# Antibody mutations against an IDEAL domain protein

The target is an IDEAL domain-containing protein from Clostridiaceae, possibly one domain of it. The site spans a strand, nearby loops and a helix.

Target sequence: MARKIIKDTKYCQIFSQGKMLDEEYTYCIERIFVKAKDREEIRFSLYKDTVMTPQRYIPRSLDVTEEELIELIKQAIENSVFSKEFIKNLNELLNQKQSKN

Starting antibody Fv: VH: EVQLQESGPSLVKPSQTLSLTCSVTGDKSTYSENSWIRKFPGNKLEYMGYIEYDDELGYHPSLKSRISITRDTSKNQHYLQLSSVTTEDTATYYCANKGLRYWGEGTLVTVSA VL: DIVLTQSPATLSVTPGDSVSLSCRASQSVVMLLHWYQQKSHESPRLLIKYAKKLKSGIPSRFSGSGSGTDFTLSINSVETEDFGMYFCQQVLLTHPTFGGGTKLEIK

Backbone model:
Amino acid sequence: MARKIIKDTKYCQIFSQGKMLDEEYTYCIERIFVKAKDREEIRFSLYKDTVMTPQRYIPRSLDVTEEELIELIKQAIENSVFSKEFIKNLNELLNQKQSKN
Amino acid sequence: EVQLQESGPSLVKPSQTLSLTCSVTGDKSTYSENSWIRKFPGNKLEYMGYIEYDDELGYHPSLKSRISITRDTSKNQHYLQLSSVTTEDTATYYCANKGLRYWGEGTLVTVSA
Amino acid sequence: DIVLTQSPATLSVTPGDSVSLSCRASQSVVMLLHWYQQKSHESPRLLIKYAKKLKSGIPSRFSGSGSGTDFTLSINSVETEDFGMYFCQQVLLTHPTFGGGTKLEIK
């Protein structure tokens, strides 16, 4: 059960990334292991291609546990942060991926 | 500002390996991924695959057994190899980067005896 | 694979006309669909991302609509530089696929 480490920094290890590329930016949701907290978290992060360095990390990111993310999504729904169209699209996406198990 | 240019032979014989080079230039030539796309006679486009700056690869399933995408970061070049070609591989080949935002001019490769 | 079917295959119009180009997916792609233009002897150019988001620098006469399986690219008052091929692309799957294209030509 060896798990690959994409990047190992002083703060964390990154195990997997969902990426969206847009121009010089890469928007990510990442699974990380936070060394100081001895736990895994979900990171929302941004990277930028610069003249000298590809994929330079742009501080700051939001790091939360999956349980905290579920609570945030619940709060966003209850307080009408998400549009009806967004909720419909997210639900459709989740159903498609769940059915392909 | 970013420019891509494909190069390689314009004629390849059946059963041989098609080999192309993508050269990337410009002030913002640093990139996170490079993709290869081809356009068949009759205007059909096919996404062939990609390589990322950390060498992560993804190939179209129908090409997986015949395709190889590699790079040389010191030359800012990416390479496509497609083995065991047939006349059905005749197409204009493009390289692209940054989520298909920047495309090369394309190079026509004909597979003929 | 997700098959994208574009219709019509060819659309002949006079400059000044308004047109709609269709792209239908074999299964829902949610809103994860892009539109490209390719003029003769040129590389494809990205026009619209995520069904509706017009890329910076693209004229406002272009617009996109739809979700799920049915998508439309609209051109309000076609100009002479708009003639060429138009392709849709789904980006739901890791290996994106393209539609067969619609040729927009002068009548």
């Amino acid at each position: 059960m060896a798990r690959k480490i994409i990047k190992d920094t002083k703060y964390c290890q990154i195990f997997s990334q969902g990426k969206m590329l847009d121009e010089e930016y890469t928007y990510c949701i990442e699974r990380i292991f936070v060394k100081a907290k001895d736990r895994e978290e979900i990171r929302f992060s941004l990277y930028k291609d610069t003249v000298m360095t590809p994929q330079r990390y742009i501080p700051r990111s939001l790091d939360v546990t999956e349980e905290e993310l579920i609570e945030l999504i619940k709060q966003a729904i209850e307080n009408s942060v998400f549009s009806k169209e967004f909720i419909k699209n997210l639900n459709e996406l989740l159903n498609q991926k769940q059915s392909k198990n | 500002e970013v420019q891509l240019q494909e190069s390689g032979p314009s004629l390849v014989k059946p059963s041989q390996t098609l080999s192309l080079t993508c050269s990337v230039t410009g002030d913002k030539s640093t990139y996170s991924e490079n993709s290869w796309i081809r356009k068949f006679p009759g205007n059909k486009l096919e996404y062939m695959g990609y390589i990322e700056y950390d060498d992560e690869l993804g190939y179209h399933p129908s090409l997986k057994s015949r395709i190889s995408i590699t790079r040389d970061t010191s030359k800012n070049q990416h390479y496509l190899q497609l083995s065991s070609v047939t006349t059905e591989d005749t197409a204009t080949y493009y390289c692209a980067n940054k989520g298909l935002r920047y495309w090369g001019e394309g190079t026509l490769v004909t597979v003929s005896a | 694979d997700i098959v994208l079917t574009q219709s019509p295959a060819t659309l002949s119009v006079t400059p000044g006309d308004s047109v709609s180009l269709s792209c239908r997916a074999s299964q829902s792609v949610v809103m994860l669909l892009h539109w490209y233009q390719q003029k003769s002897h040129e590389s494809p150019r990205l026009l619209i991302k995520y069904a509706k988001k017009l890329k910076s620098g693209i004229p406002s006469r272009f617009s996109g609509s739809g979700s799920g399986t049915d998508f439309t690219l609209s051109i309000n008052s076609v100009e002479t530089e708009d003639f060429g091929m138009y392709f849709c692309q789904q980006v739901l799957l890791t290996h994106p696929t393209f539609g067969g294209g619609t040729k927009l030509e002068i009548k």

Binder residues are marked HC (heavy chain) or LC (light chain) and numbered sequentially along each chain; unmarked residues are the target's. Initially, HC faces strand residues K19 and L21 and loop residues E23, P54 and Q55, while LC faces the helix from E85 to Q96. Every structure and effect reported here comes from a prediction model, not from measurement.

## HC Y31G + HC R101N + LC L32F

Problem: HC Y31 grazes D49 and P54, HC R101 forms a salt bridge with E23, and LC L32 has no stable partner. How does this variant compare with the start?

Solution: It is favored by the calculation and becomes the incumbent, the design on which the next variant is built. LC F32 rests against L93, HC N101 still meets E23, and HC G31 skims P54. Added hydrophobic contact may outweigh the lost salt bridge, though no mutation is isolated.

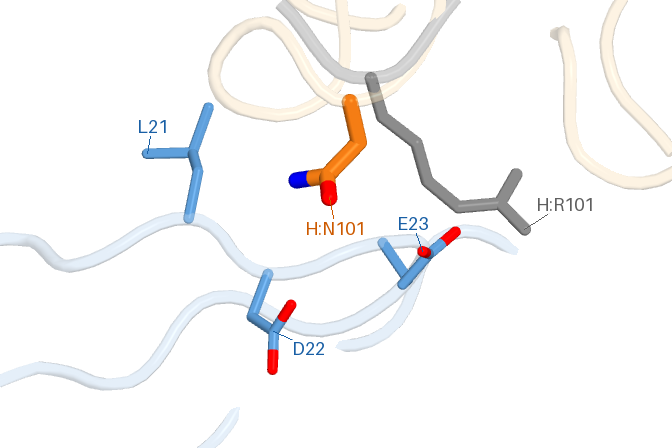
HC R101N, with the old side chain gray, the new one orange, and target L21, D22 and E23 blue. These views use one predicted model apiece and draw its polar contacts as dashes; only those that persist from model to model count as bonds in the text.

## HC Y53T + LC V30Y

Problem: HC Y53 lies against Q55, and LC V30 against N89 and E92. What follows when one shrinks and the other grows?

Solution: The calculation strongly disfavors the pair. No reliable pose emerges, so contacts cannot explain the result, although tyrosine might crowd the helix.

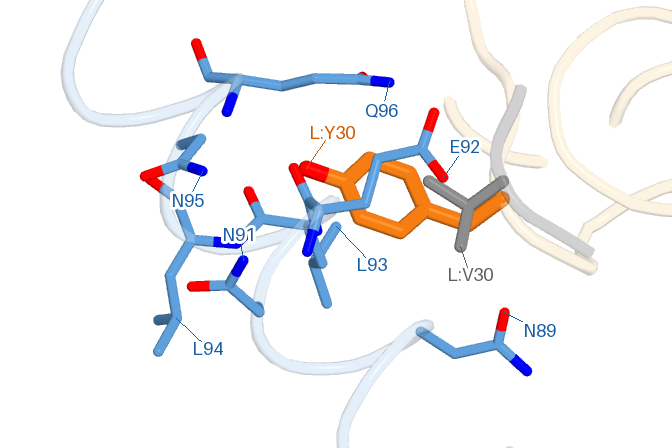
LC V30Y laid onto the earlier pose, near N89, E92, L93 and Q96.

## HC E52W + LC V29L + LC V30Q

Problem: HC E52 pairs with K19, LC V29 has no regular contact, and LC V30 meets N89 and E92. How do their replacements fare?

Solution: They are strongly disfavored. HC W52 touches K19, L21 and Q55, LC L29 stays unengaged, and LC Q30 hydrogen-bonds to the N89 backbone. Losing the K19 salt bridge and the hydrogen bonds from LC S28 to E92 and Q96 probably outweighs these gains.

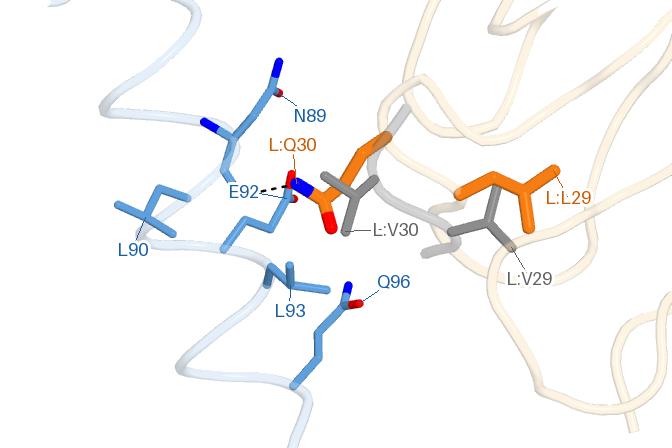
LC V30Q + LC V29L beside N89, E92, L93 and Q96.

## HC K28L + HC T30I + HC Y53F

Problem: HC K28 pairs with E24 and touches T50, HC T30 grazes the T50 loop, and HC Y53 meets Q55. What does making all three more hydrophobic do?

Solution: This variant is disfavored. HC I30 reaches E24 and HC F53 keeps Q55, but HC L28 disengages and HC K98 loses a salt bridge to D49. Nonpolar contact seems a poor substitute for charge pairing here.

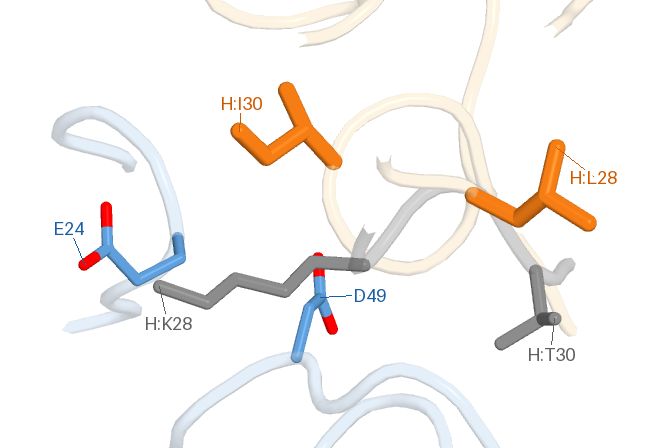
HC K28L + HC T30I near E24 and D49, with the old binder laid onto the new pose.

## HC T30S + HC G99Y

Problem: HC T30 skims T50, V51 and P54, while HC G99 in CDR-H3 grazes L21. Where does this pair rank?

Solution: The calculation disfavors it. HC Y99 presses against L21 and the pose shifts, with HC E33 leaving L21 and replacing HC E52 as the partner of K19. Accommodating a ring in place of glycine may force this rearrangement.

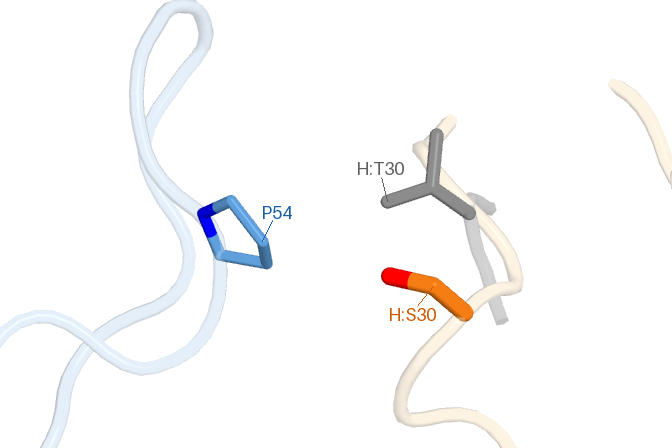
HC T30S near P54, with the old binder laid onto the new pose.

## HC E56Q + HC N101D

Problem: HC E56 has no lasting contact, and HC N101 lies against E23. What happens when one loses a negative charge and the other gains one?

Solution: The variant is favored, and both mutations enter the incumbent. HC Q56 remains free, HC D101 hydrogen-bonds to the E23 backbone, LC K49 bonds to the L21 backbone, and HC E33 pairs with K19. These bonds plausibly offset placing an acid near D22 and E23.

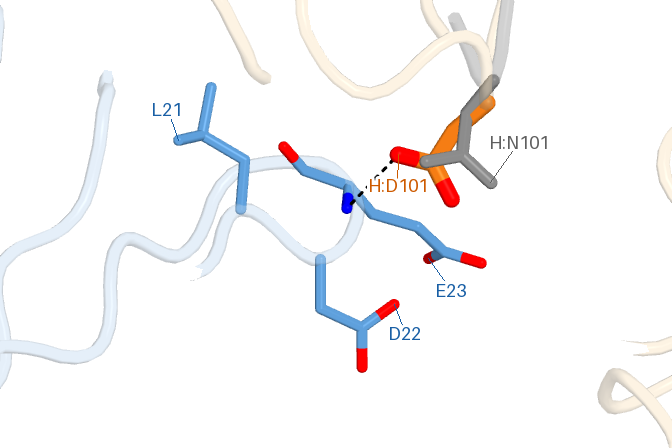
HC N101D beside L21, D22 and E23.

## HC D27S + HC Y102F + LC S28G

Problem: HC D27 grazes V51, HC Y102 meets E23, and LC S28 hydrogen-bonds to E92 and Q96. What is the effect of changing all three?

Solution: The combination is strongly disfavored. HC S27 remains peripheral and HC F102 keeps E23, but LC G28 only brushes Q96. The lost helix hydrogen bonds are a likely cause, since glycine lacks a hydroxyl and loosens loops.

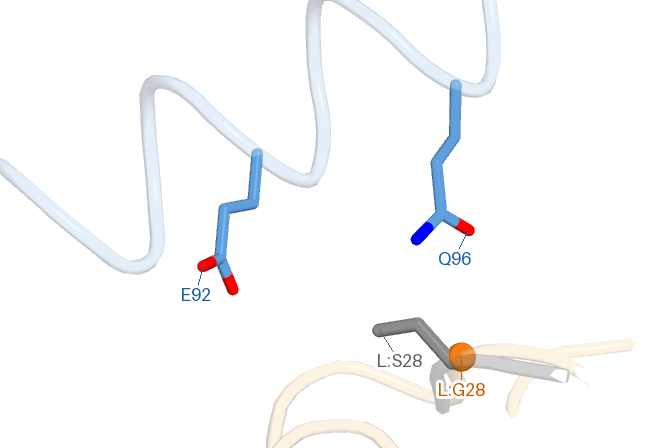
LC S28G beside E92 and Q96.

## HC Y53K + HC D101E

Problem: HC Y53 covers P54 and Q55, and HC D101 bonds to the E23 backbone. How do a lysine and a longer acid compare?

Solution: The calculation strongly disfavors them. HC E101 retains the backbone bond, but HC K53 scarcely reaches Q55, HC S32 loses its bond to D49, and HC Y102 leaves E23. A poorer fit at both target loops may be responsible.

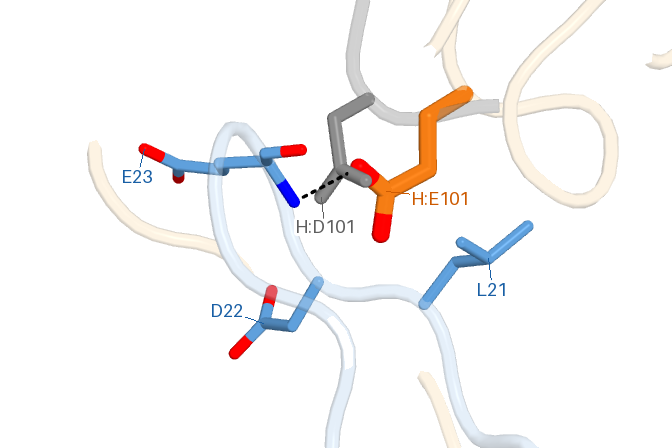
HC D101E beside L21, D22 and E23.

## HC K98M + HC D101R + LC Y50V

Problem: HC K98 touches L21, HC D101 bonds to the E23 backbone, and LC Y50 touches M20. What comes of this set, which includes a charge reversal?

Solution: It is strongly disfavored. HC R101 gains a salt bridge to E23, but HC M98 hardly meets L21, LC V50 disengages, and HC E33 loses K19. One complementary charge apparently cannot repay these scattered losses.

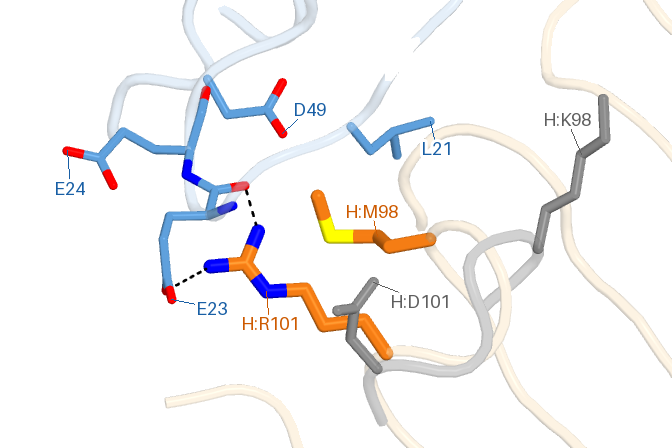
HC D101R + HC K98M near L21, E23 and D49, with the old binder laid onto the new pose.

## HC D54E + HC Y102I + LC Y50M

Problem: HC D54 grazes I6, HC Y102 meets E23, and LC Y50 meets M20. How does the design respond?

Solution: The calculation strongly disfavors this variant. HC E54 contacts I6 and pairs with K19, but neither tyrosine replacement holds the target, and HC D101 loses its backbone bond. The rings may help seat the binder along M20 to E23.

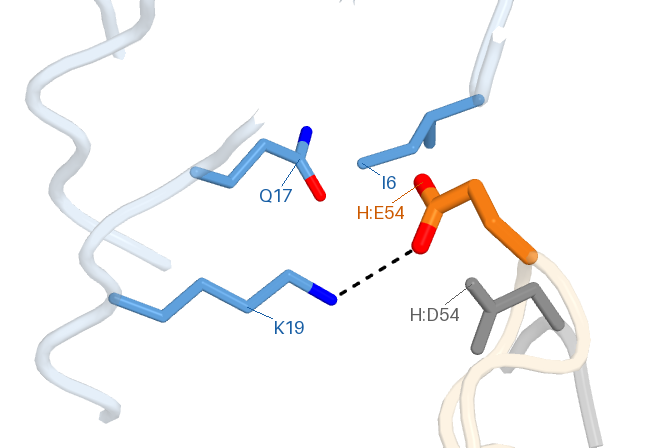
HC D54E beside I6, Q17 and K19.

## HC K98R + HC Y102H + LC V30I

Problem: HC K98 touches L21, HC Y102 touches E23, and LC V30 touches N89 and E92. What do these mutations yield?

Solution: Favored by the calculation, all three join the incumbent. LC I30 extends its reach to L93 and Q96, HC H102 adds a hydrogen bond to E23, and HC R98 keeps L21 despite the nearby positive K19. Fuller helix packing and the new bond could both contribute.

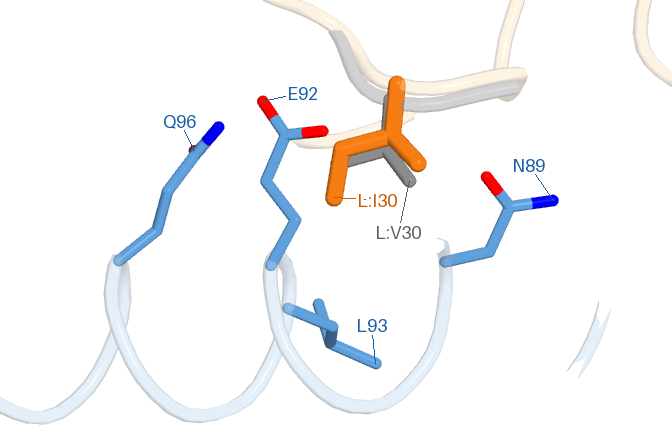
LC V30I beside N89, E92, L93 and Q96.

## HC S32A + LC I30F

Problem: HC S32 hydrogen-bonds to D49 and Q55, and LC I30 sits against the helix. How do alanine and phenylalanine fare?

Solution: They are strongly disfavored. The pose is too uncertain to assign contacts; losing the hydroxyl, crowding the helix, or both could be to blame.

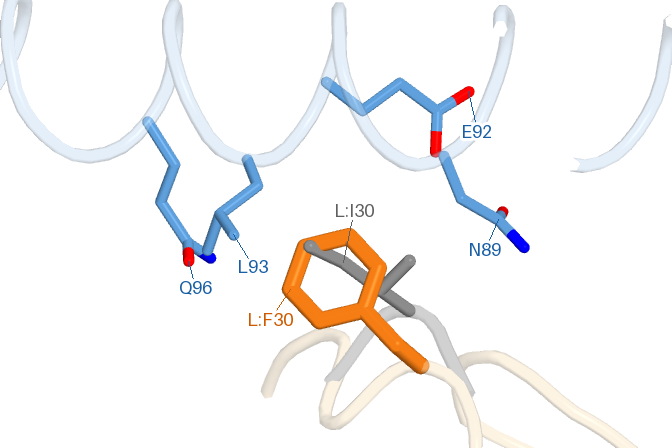
LC I30F beside N89, E92, L93 and Q96.

## HC Y53N + HC D54Y + LC L92F

Problem: HC Y53 covers P54 and Q55, HC D54 grazes K4 and I6, and LC L92 skims the helix. Where does this variant land?

Solution: It is disfavored. HC Y54 meets I6 and K7, and LC F92 meets L93 and Q96, while HC N53 keeps only Q55. The cost may lie in lost hydrogen bonds, from HC S32 to D49 and from the LC S28 backbone to Q96.

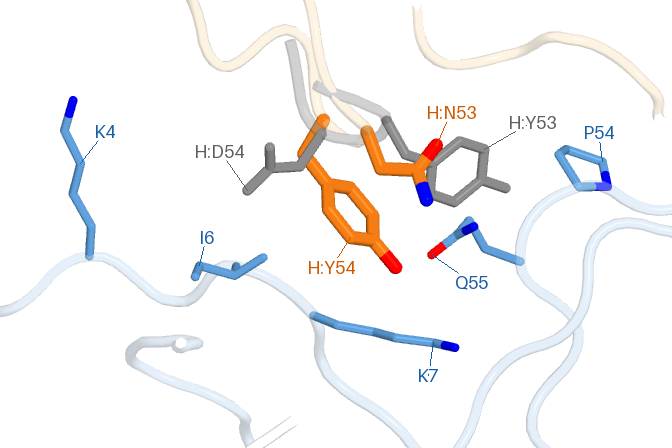
HC D54Y + HC Y53N near I6, K7, P54 and Q55.

## LC F32Y + LC L92H

Problem: LC F32 rests on L93, while LC L92 brushes L93, Q96 and K97. What does added polarity do?

Solution: The calculation strongly disfavors the pair. LC H92 hydrogen-bonds to Q96, but LC Y32 nearly loses L93. Polar groups probably suit this hydrophobic spot poorly.

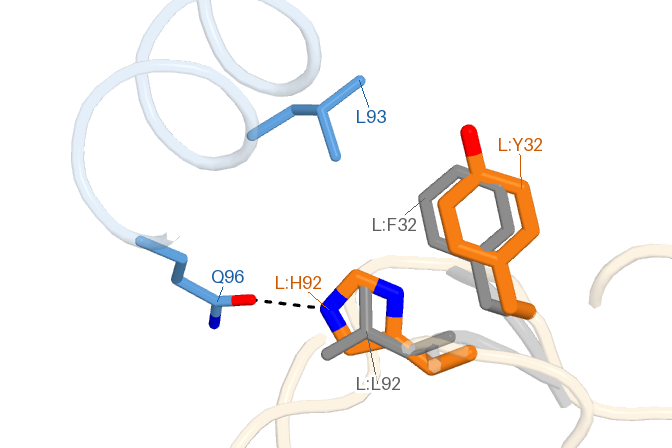
LC L92H + LC F32Y beside L93 and Q96.

## HC R98K + LC L92A

Problem: HC R98 touches L21 near K19, and LC L92 skims the helix. What if both get smaller?

Solution: The result is about even, and the incumbent stays. HC K98 keeps L21, while LC A92 makes no stable contact. Either basic residue seems to serve, and the leucine appears dispensable.

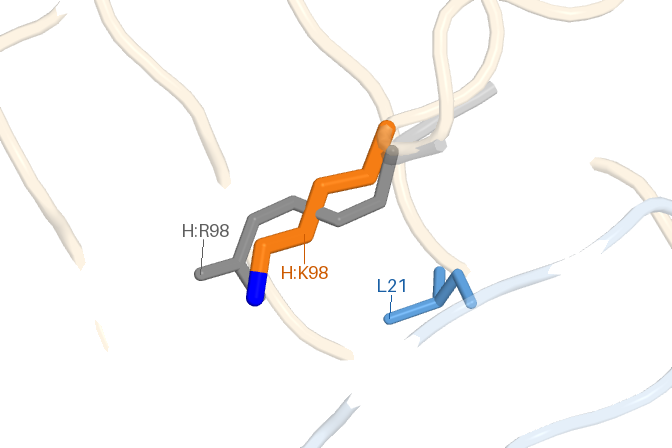
HC R98K beside L21.

## HC G26A + LC F32V + LC L92F

Problem: HC G26 grazes V51, LC F32 rests on L93, and LC L92 lightly meets the helix. What happens when the ring moves from CDR-L1 to CDR-L3?

Solution: The variant is disfavored. HC A26 still grazes V51 and LC F92 reaches L93 and Q96, but LC V32 disengages, and Q96 loses LC I30 and the LC S28 backbone bond. The relocated ring may disturb its neighbors.

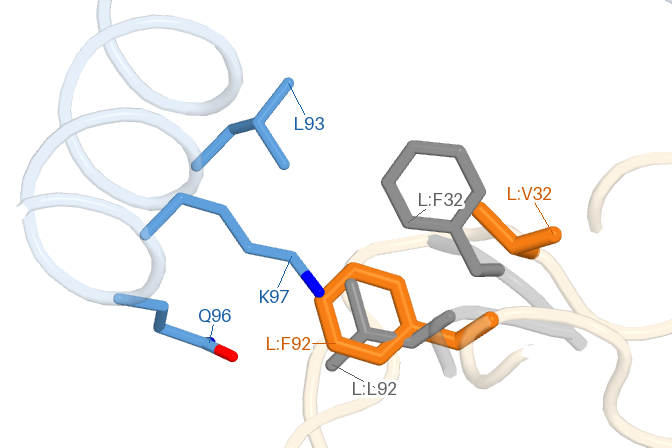
LC L92F + LC F32V beside L93, Q96 and K97.

## HC S29T + HC Y53V

Problem: HC S29 touches D49, and HC Y53 covers P54 and Q55. How do two beta-branched residues compare?

Solution: The calculation shows no real preference, so the incumbent remains. HC T29 only brushes D49 and T50, while HC V53 keeps Q55, suggesting that a ring is not essential there.

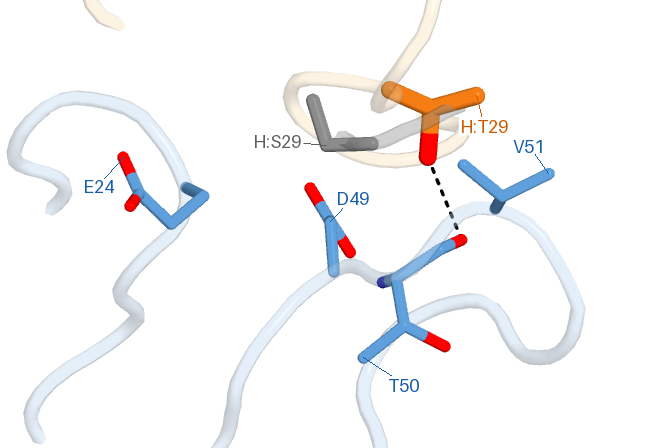
HC S29T near E24, D49, T50 and V51.

## The resulting design

The overall best carries HC Y31G + HC E56Q + HC K98R + HC R101D + HC Y102H + LC V30I + LC L32F. The calculation strongly favors it over the start and predicts its interface with confidence.

Final sequence: VH: EVQLQESGPSLVKPSQTLSLTCSVTGDKSTGSENSWIRKFPGNKLEYMGYIEYDDQLGYHPSLKSRISITRDTSKNQHYLQLSSVTTEDTATYYCANRGLDHWGEGTLVTVSA VL: DIVLTQSPATLSVTPGDSVSLSCRASQSVIMFLHWYQQKSHESPRLLIKYAKKLKSGIPSRFSGSGSGTDFTLSINSVETEDFGMYFCQQVLLTHPTFGGGTKLEIK

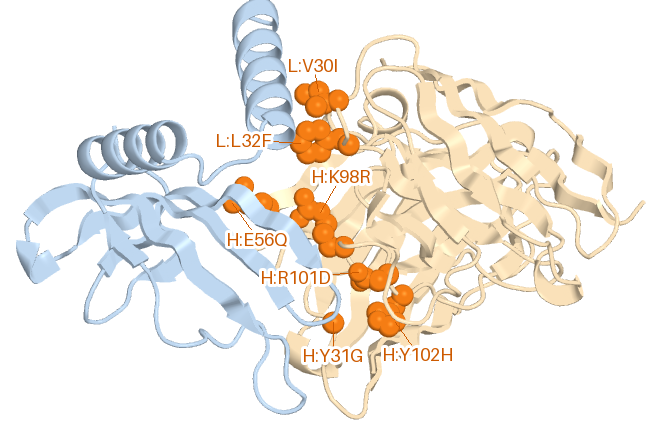
The whole complex, with the target pale blue, the binder pale orange, and side chains that differ from the start as orange spheres.

## What this target wants

Because mutations come in groups, preferences at single positions are inferences. Along the helix, the predictions favor a medium aliphatic side chain, as in LC I30, and the nonpolar ring of LC F32 against L93. Beside these, LC S28 hydrogen-bonds to E92 and Q96, and LC K52 pairs with E85.

From K19 to E23, they favor complementary charges and hydrogen bonds: HC E33 and HC E52 for K19, LC K49 and LC K55 for the acidic D22 and E23 patch, and arginine or lysine at HC 98 against L21. The short acid HC D101 bonds to the E23 backbone, supported by the polar ring of HC H102. At the neighboring loop, they favor the hydroxyl of HC S32 between D49 and Q55, with tyrosine or valine at HC 53.

The predictions argue against aromatic or polar residues at LC 30, replacing LC F32, adding bulk at HC 99 or LC 92, and gaining contacts at the expense of the hydrogen bonds made by LC S28 and HC S32.